# A nanobody against the UPF0102 protein DD412_04660

The target is DD412_04660, a UPF0102 family protein from Alphaproteobacteria, and the sequence shown may be one domain of it. The site is a helical face bearing both charged and nonpolar side chains, together with neighbouring strands and loops.

Target sequence: MAISNLKTKQKYEQKGRFAERWAALFLQLKGYKILKRRYQNPLGEIDLILQKGRSIIFCEVKARRSLKTGLEAFSPHQQRRITNGARHFQTRHPAFQSYDYRFDYLIVYGWRCHHLKNAWQ

Starting nanobody (VHH): QVQLVETGGGLVQAGGSLRLSCAASGNISSLDIMGWFRQAPGKQRELVAAIPSGGNTAYADSVKGRFTISRDNTKGSVYLQMNSLKPEDTAVYYCAADDAGSPVLQWPYWGRGTQVTVSS

The predicted pose of the binder on its target:
Amino acid sequence: MAISNLKTKQKYEQKGRFAERWAALFLQLKGYKILKRRYQNPLGEIDLILQKGRSIIFCEVKARRSLKTGLEAFSPHQQRRITNGARHFQTRHPAFQSYDYRFDYLIVYGWRCHHLKNAWQ
Amino acid sequence: QVQLVETGGGLVQAGGSLRLSCAASGNISSLDIMGWFRQAPGKQRELVAAIPSGGNTAYADSVKGRFTISRDNTKGSVYLQMNSLKPEDTAVYYCAADDAGSPVLQWPYWGRGTQVTVSS
């Protein structure tokens, strides 16, 4: 059995989970409440749905080697997908229908985060 | 299957220091991120400091430079050293923890909290 290969595969999976959990931790330290993680909807998955005050924030997380490559990974197709998923969230959560809705982008690179608020509409 | 118990709260004058302790028991090997939340009267509970099992620390801006979180993975303990305390630090402080490998950061484990009161 190749134990070293299994541990390497587990390490890559842990890095992916670490980056997403690190992003969530960063946002909680900035005062955001996490409402949903990996919100499944007919059009795909939203990485994080957050609340701060009377705002609901739909946040996409990108883990990249650098801030530059994270900014370059930003795509209109993904934005449309997440925007449609937010409508799905609205229909299933009537208590939040009067809240302001916002779309954010969070780039994780190394141990740092770059948070783009209101990254699209 | 994890229990968390906080100690070390109390009354202290502004500018003073306190050290909070959190003892974890049960299946502590499953824990990844541990942290301290606080809740002042009439306010939302907020995360003030966190420490993953790998040891990197992170802090809310309001406490950075004044509070230090540390962890003993062998004992399952987490600590919060609070220096230069201000009246606005007055709150119930809660120890919390999250499981390794969970895809969702939900903080399923909480202590009952310990009161910290900072007088002016």
């Amino acid at each position: 059995m190749a134990i070293s290969n299994l541990k390497t595969k587990q390490k890559y999976e842990q890095k992916g989970r670490f980056a997403e959990r690190w992003a969530a931790l960063f946002l909680q330290l900035k005062g955001y409440k996490i409402l949903k993680r990996r919100y499944q909807n007919p059009l795909g998955e939203i990485d994080l749905i957050l609340q701060k005050g009377r705002s609901i924030i739909f946040c996409e997380v990108k883990a990249r080697r650098s801030l530059k490559t994270g900014l370059e990974a930003f795509s209109p197709h993904q934005q449309r997908r997440i925007t449609n998923g937010a409508r799905h969230f609205q229909t299933r959560h009537p208590a939040f229908q009067s809240y302001d809705y916002r779309f954010d982008y969070l780039i994780v690179y190394g141990w740092r985060c770059h948070h783009l608020k209101n990254a699209w509409q | 299957q994890v229990q968390l118990v906080e100690t070390g709260g109390g009354l202290v004058q502004a500018g003073g220091s306190l050290r909070l302790s959190c003892a974890a028991s049960g299946n502590i090997s499953s824990l990844d991120i541990m942290g301290w939340f606080r809740q002042a009267p009439g306010k939302q509970r907020e995360l003030v400091a966190a420490i993953p099992s790998g040891g990197n620390t992170a802090y809310a801006d309001s406490v950075k430079g004044r509070f230090t979180i540390s962890r003993d993975n062998t004992k399952g303990s987490v600590y919060l050293q609070m220096n230069s305390l201000k009246p606005e630090d007055t709150a119930v402080y809660y120890c919390a923890a999250d499981d390794a490998g969970s895809p969702v950061l939900q903080w399923p484990y909480w202590g009952r909290g310990t009161q910290v009161t900072v007088s002016s």

All structures and binding effects here come from computation, not experiment. Numbering runs sequentially along each chain, without an antibody numbering scheme. Every swap is in the nanobody, and each mutant is built on and compared with the incumbent, the best design so far.

## CDR3 and CDR1 along the helix

Q: Would p.Pro103Leu/p.Leu105Tyr be considered an affinity-maturing change?

A: No, it sharply erodes predicted affinity. In the incumbent's CDR3, Pro103 only grazes target Arg37 and Arg38, while Leu105 rests against target Ala24 and Leu25. The mutant cannot be placed reliably on the target. Tyrosine may be too large and polar for that nonpolar patch, but the two swaps are not separated.

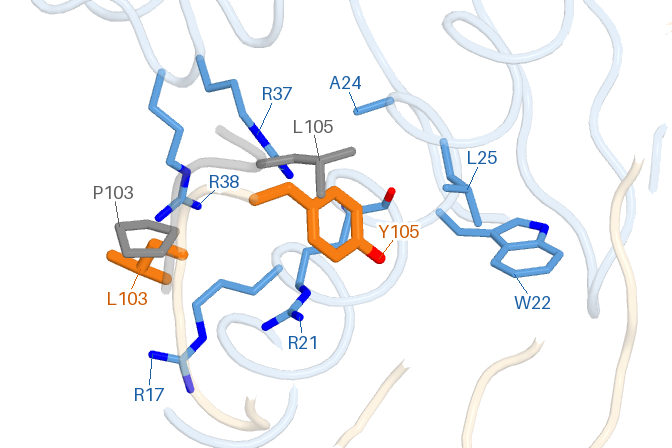
Close-up of p.Pro103Leu/p.Leu105Tyr near target Ala24, Leu25, Arg37 and Arg38, with old side chains gray, new ones orange and target residues blue. The close-ups each come from a single predicted structure, whose polar contacts are dashed; the text follows the consensus of the predictions, so the two can differ.

Q: What verdict describes the predicted binding consequence of p.Asp32Lys?

A: Decline, and a steep one. Asp32 in CDR1 forms a salt bridge with target Arg21, and with lysine there no trustworthy complex emerges. The likely reason is that reversing the charge both removes an attraction and sets two positive groups side by side.

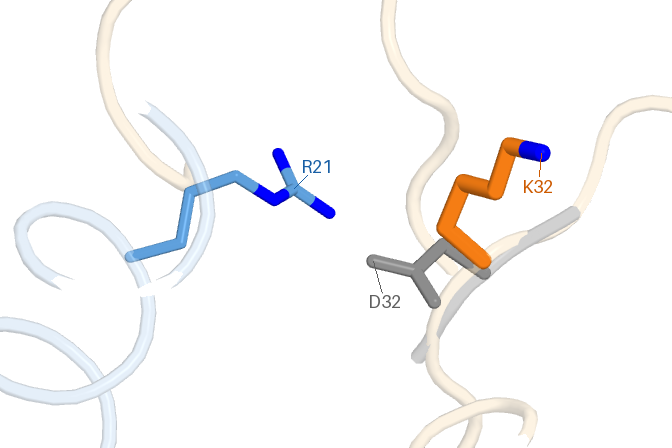
The p.Asp32Lys mutant laid onto the incumbent's pose, beside target Arg21.

Q: What does p.Ile33Val/p.Leu105Ile do to the binder's affinity for the target?

A: It lowers predicted affinity greatly. Ile33 in CDR1 and Leu105 in CDR3 both lean on target Leu25, and the mutant's binding mode is uncertain. Both swaps stay hydrophobic, but valine is shorter and isoleucine branches closer to the backbone. Shape therefore seems to matter here, though either swap could be responsible.

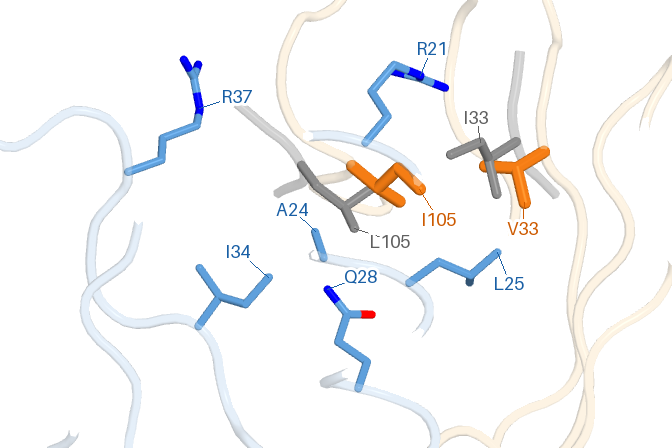
Close-up of p.Ile33Val/p.Leu105Ile with target Arg21, Ala24, Leu25 and Gln28.

Q: Can you tell me how binding shifts, if at all, with p.Asn56Phe/p.Trp107Asn?

A: Predicted binding shifts far downward. Asn56 in CDR2 only brushes target Trp22 and Trp111, whereas Trp107 in CDR3 covers target Leu25 and hydrogen-bonds to target Gln28. The mutant has no dependable placement. Losing the large indole ring is a plausible cause, but the phenylalanine cannot be cleared.

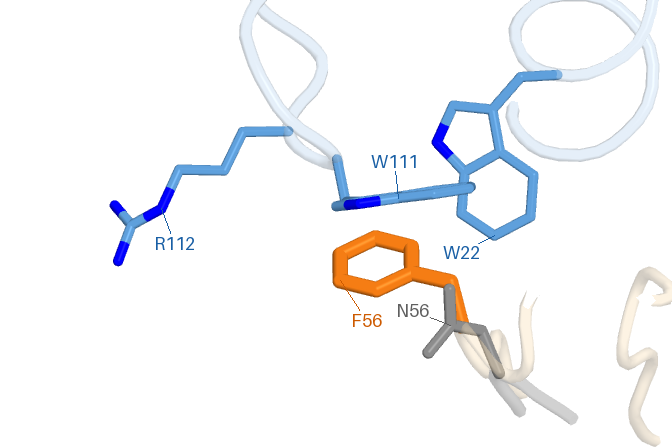
Close-up of p.Asn56Phe with target Trp22, Trp111 and Arg112.

Q: I'm curious: does p.Ile33Ala leave the target bound more firmly than the incumbent does?

A: No, much less firmly in the prediction. Alanine trims away most of the side chain that meets target Leu25, and no convincing complex remains. This single swap isolates position 33, suggesting that its nonpolar bulk fills space at the interface or supports the surrounding loops.

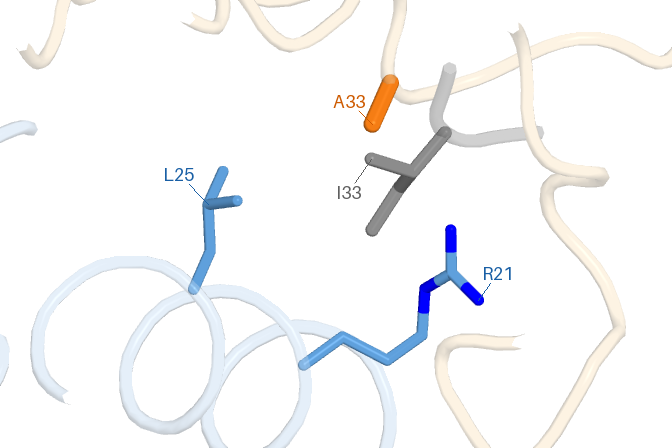
Close-up of p.Ile33Ala with target Arg21 and Leu25.

## CDR3 near the arginines, and CDR2

Q: Would p.Ser102Ala count as affinity maturation?

A: No, it erodes predicted affinity. Ser102 in CDR3 hydrogen-bonds to target Arg21 through the backbone, and alanine keeps that bond, so the contacts do not explain the loss. The serine hydroxyl may help hold the loop's shape or offer the arginine another polar partner.

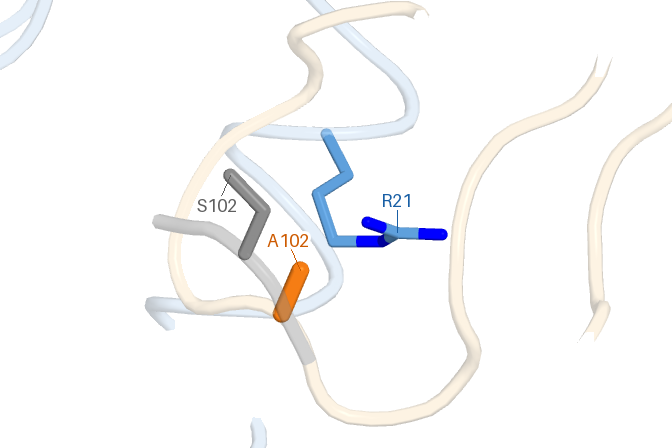
Close-up of p.Ser102Ala beside target Arg21.

Q: What is the predicted binding consequence of p.Pro103His?

A: None. The proline's glancing contact with target Arg37 and Arg38 gives way to an equally faint one between histidine and target Arg21. This CDR3 position appears peripheral, and the loop seems able to do without proline's rigidity.

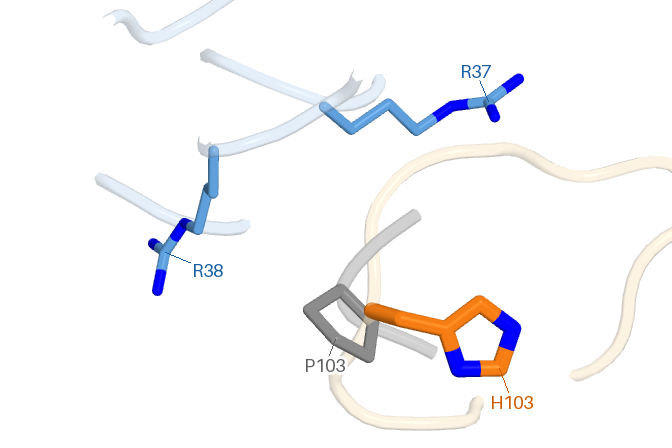
Close-up of p.Pro103His with target Arg37 and Arg38.

Q: What does p.Asn56Leu/p.Tyr59Trp do to affinity?

A: It lowers it, according to the prediction. Both CDR2 residues start with marginal contacts, Asn56 with target Trp22 and Trp111, and Tyr59 with target Leu29. Larger nonpolar groups might have extended those contacts, yet the mutant's position on the target becomes doubtful. The contacts do not reveal which swap is at fault.

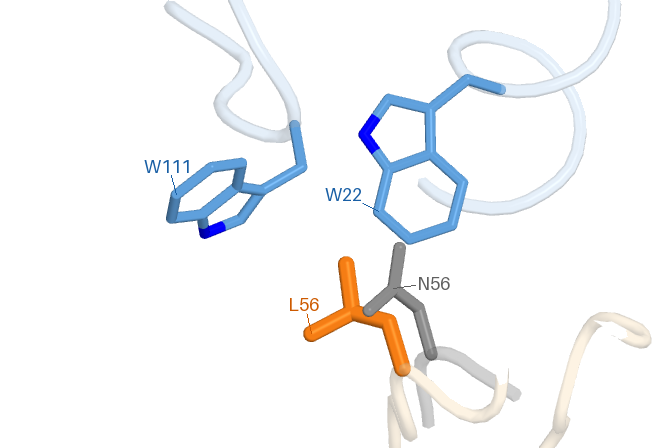
Close-up of p.Asn56Leu with target Trp22 and Trp111.

Q: How does binding shift, if at all, with p.Ser102Arg?

A: It is predicted to shift steeply downward. Serine's backbone bond places this position right beside target Arg21, and the arginine mutant yields no reliable complex. Crowding and charge repulsion probably add to the loss of the hydroxyl, which would explain why it fares worse than alanine.

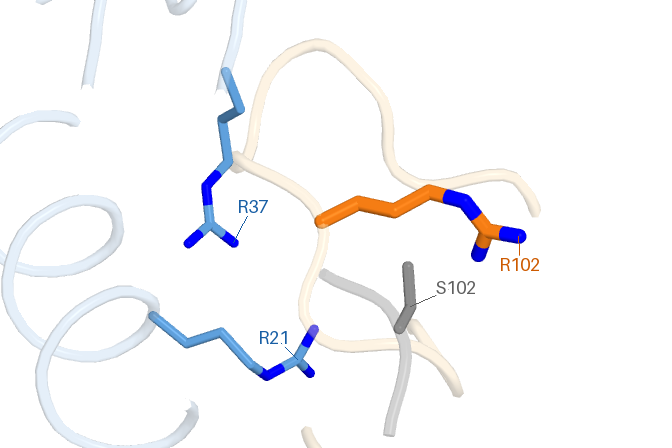
The p.Ser102Arg mutant laid onto the incumbent's pose, near target Arg21 and Arg37.

Q: Does p.Ser102Gly/p.Leu105Lys leave the target held more firmly than the incumbent does?

A: No, the modelled hold is far weaker, with no credible binding mode. Glycine may loosen CDR3 where it bonds to target Arg21, while lysine brings a charge to the spot where leucine meets target Ala24 and Leu25. Either could be costly, and their shares are unknown.

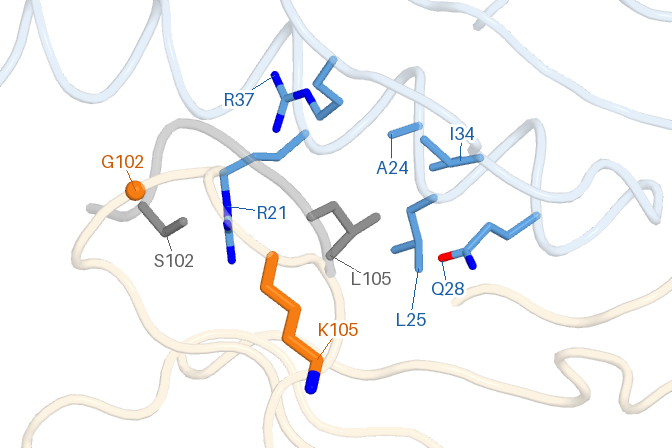
The p.Ser102Gly/p.Leu105Lys mutant laid onto the incumbent's pose, near target Arg21, Ala24, Leu25 and Arg37.

Q: Would p.Gly55Tyr/p.Asn56Lys be considered an affinity-maturing change?

A: Yes, it matures predicted affinity, and this mutant becomes the incumbent. Gly55 in CDR2 has no lasting contact, but tyrosine reaches target Phe18 and Trp111. Lys56 just skims target Trp111, much as asparagine skimmed the two tryptophans. A ring joining an aromatic patch is an appealing explanation, although neither swap is tested alone.

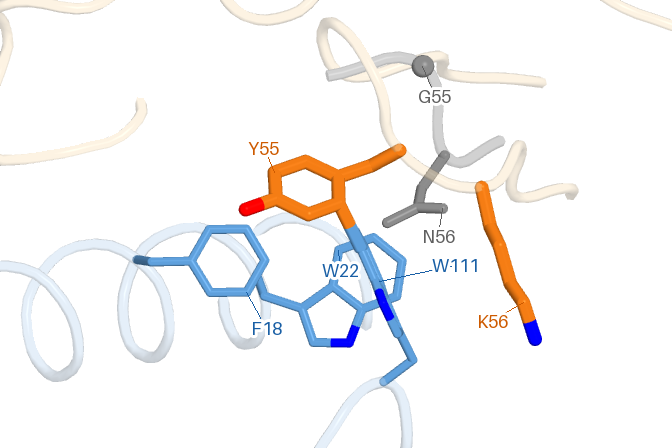
Close-up of p.Gly55Tyr/p.Asn56Lys with target Phe18, Trp22 and Trp111.

## CDR3 toward the strands, and the neighbouring loops

Q: Which verdict sums up the predicted effect of p.Asp98Tyr/p.Gln106Asp on binding?

A: Decline. In CDR3, Asp98 gives up its salt bridge with target Arg21, leaving a tyrosine that merely grazes target Arg37. Position 106 loses its faint contact with that same Arg37.

The effects spread along the loop. Ser102 loses its backbone bond to target Arg21, Val104 leaves target Arg37, and Leu105 trades target Leu25 for Arg37. CDR3 may be slipping without its acidic anchor, though Asp106 could contribute.

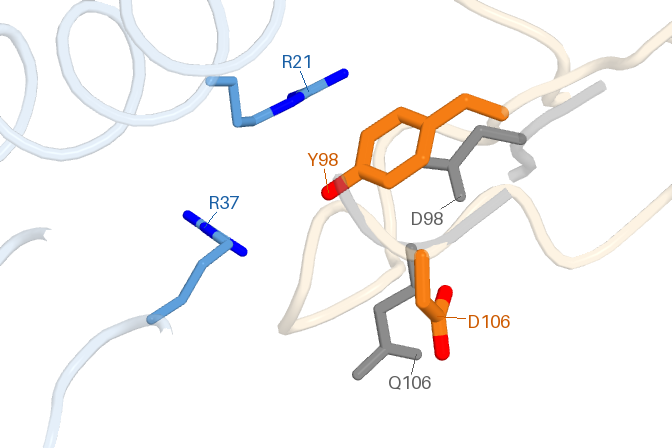
Close-up of p.Asp98Tyr/p.Gln106Asp with target Arg21 and Arg37.

Q: What does p.Val104Trp do to the binder's affinity for the target?

A: It raises predicted affinity greatly, making a new incumbent. Valine at this CDR3 position reaches only target Arg37 and Arg38. Tryptophan nestles among target Glu20, Arg37, Asp47, Leu48 and Val61, and adds a backbone hydrogen bond to Arg37.

The indole apparently fills a pocket between helix and strands, where it can meet both nonpolar residues and the carbon stems of charged ones. The gain comes even though the binder's Trp107 loses contact with target Leu25.

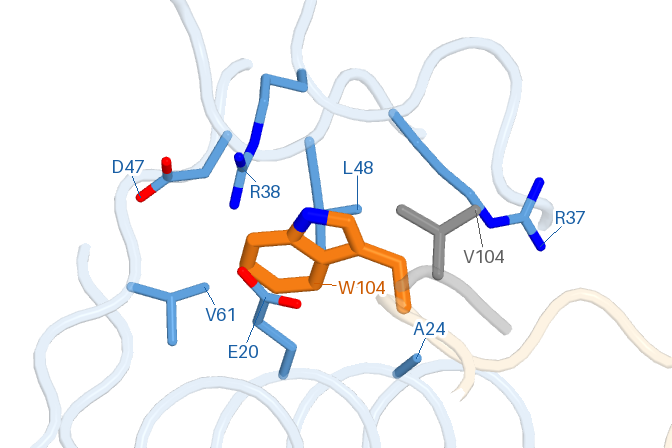
Close-up of p.Val104Trp among target Glu20, Arg37, Asp47, Leu48 and Val61.

Q: Could you tell me whether binding shifts with p.Ile33Leu/p.Trp107His?

A: It shifts strongly downward in the prediction. In the incumbent, Ile33 contacts target Leu25 and Trp107 hydrogen-bonds to target Gln28, but the mutant cannot be positioned with confidence. Leucine changes the branching, and histidine's smaller ring may not reach the glutamine. Either swap, or both, could account for the drop.

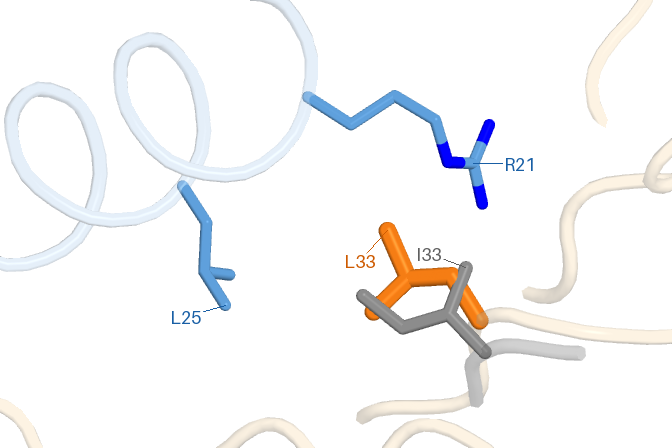
The p.Ile33Leu swap laid onto the incumbent's pose, near target Arg21 and Leu25.

Q: I'd appreciate your insight: does p.Leu31Ile give a firmer hold than the incumbent's?

A: No, the predicted hold is about as firm, and the incumbent stays. Neither side chain at this CDR1 position keeps up any contact with the target, so exchanging one nonpolar isomer for another presumably goes unnoticed at the interface.

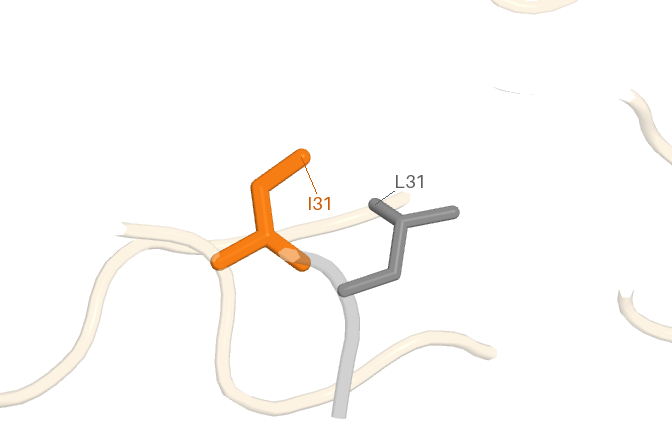
Close-up of p.Leu31Ile, with no target residue near enough to be drawn.

Q: Does p.Pro103Glu qualify as an affinity-maturing change?

A: No, predicted affinity stays flat, and the swap is not kept. Proline now lightly touches target Arg17 and Glu20, whereas glutamate forms salt bridges with target Arg17 and Arg38. Exposed ion pairs may barely repay the cost of shedding water and fixing flexible side chains. As with histidine, position 103 makes little difference.

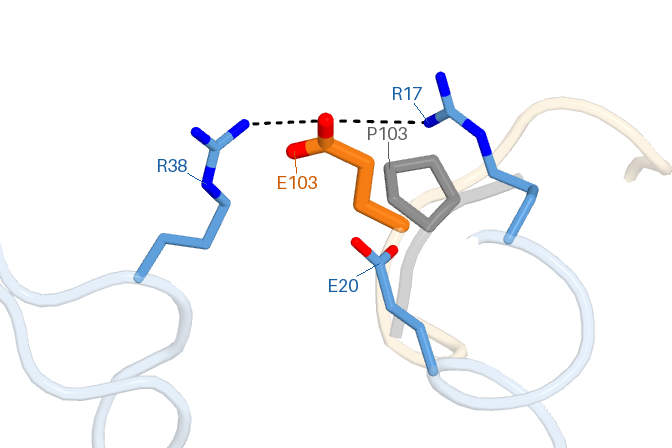
Close-up of p.Pro103Glu with target Arg17, Glu20 and Arg38.

Q: What is the predicted binding consequence of p.Pro52Val?

A: Improvement, so this mutant takes over as incumbent. Pro52 in CDR2 by now makes only weak contact with target Trp22 and Leu25, while valine sits against target Trp22 and Trp111. Its branched side chain probably fits these rings better.

The rest of the interface adjusts. Trp104 gains a backbone bond to target Glu20 and Trp107 returns to target Leu25, while Ile33 loses target Leu25 and Leu105 loses target Arg21.

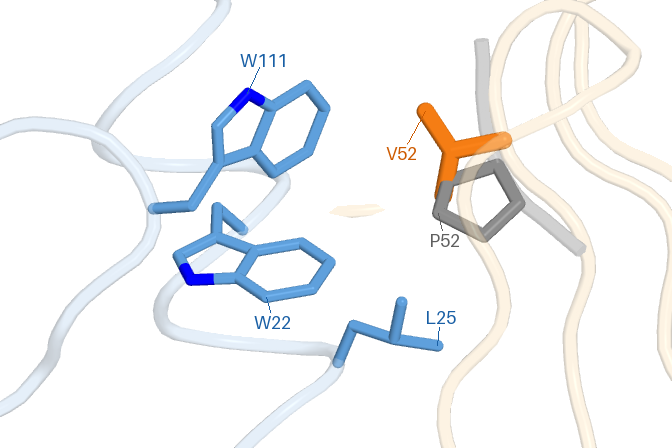
Close-up of p.Pro52Val with target Trp22, Leu25 and Trp111.

## The whole interface

The best design carries p.Pro52Val/p.Gly55Tyr/p.Asn56Lys/p.Val104Trp. It is predicted to bind far better than the starting nanobody, with a confidently modelled interface.

Final nanobody: QVQLVETGGGLVQAGGSLRLSCAASGNISSLDIMGWFRQAPGKQRELVAAIVSGYKTAYADSVKGRFTISRDNTKGSVYLQMNSLKPEDTAVYYCAADDAGSPWLQWPYWGRGTQVTVSS

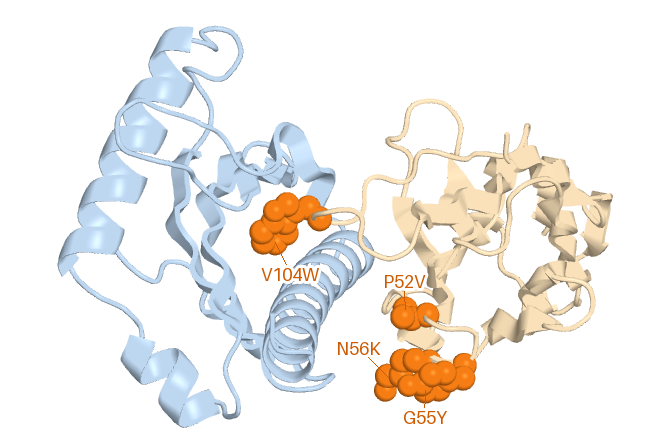
The final complex, with the target pale blue, the binder pale orange and side chains that differ from the start as orange spheres.

The predictions favor a large aromatic at binder position 104, filling the pocket by target Leu48 and Val61. They also favor valine at 52 against target Trp22 and Trp111, with the Tyr55 and Lys56 pair nearby. In the final model it is Lys56 that lies against those tryptophans, and Tyr55 is no longer among the main contacts, so credit stays with the pair.

Around target Arg21, the favored binder residues are acidic at 32 and 98, with serine at 102. Target Ala24, Leu25 and Gln28 suit the binder's Leu105 and Trp107, although these two and Asp98 are only ever changed alongside another residue. Ile33 is worth keeping even though its direct contact fades. Untested framework contacts complete the interface: binder Leu47 meets target Gln28 and Leu29, and binder Asp61 pairs with target Lys30.

The predictions argue against positive charge at binder positions 32 and 102, and against shrinking or reshaping the side chains around target Leu25. Positions 31 and 103 tolerate the single swaps tried, but offer no predicted gain, even with added salt bridges at 103.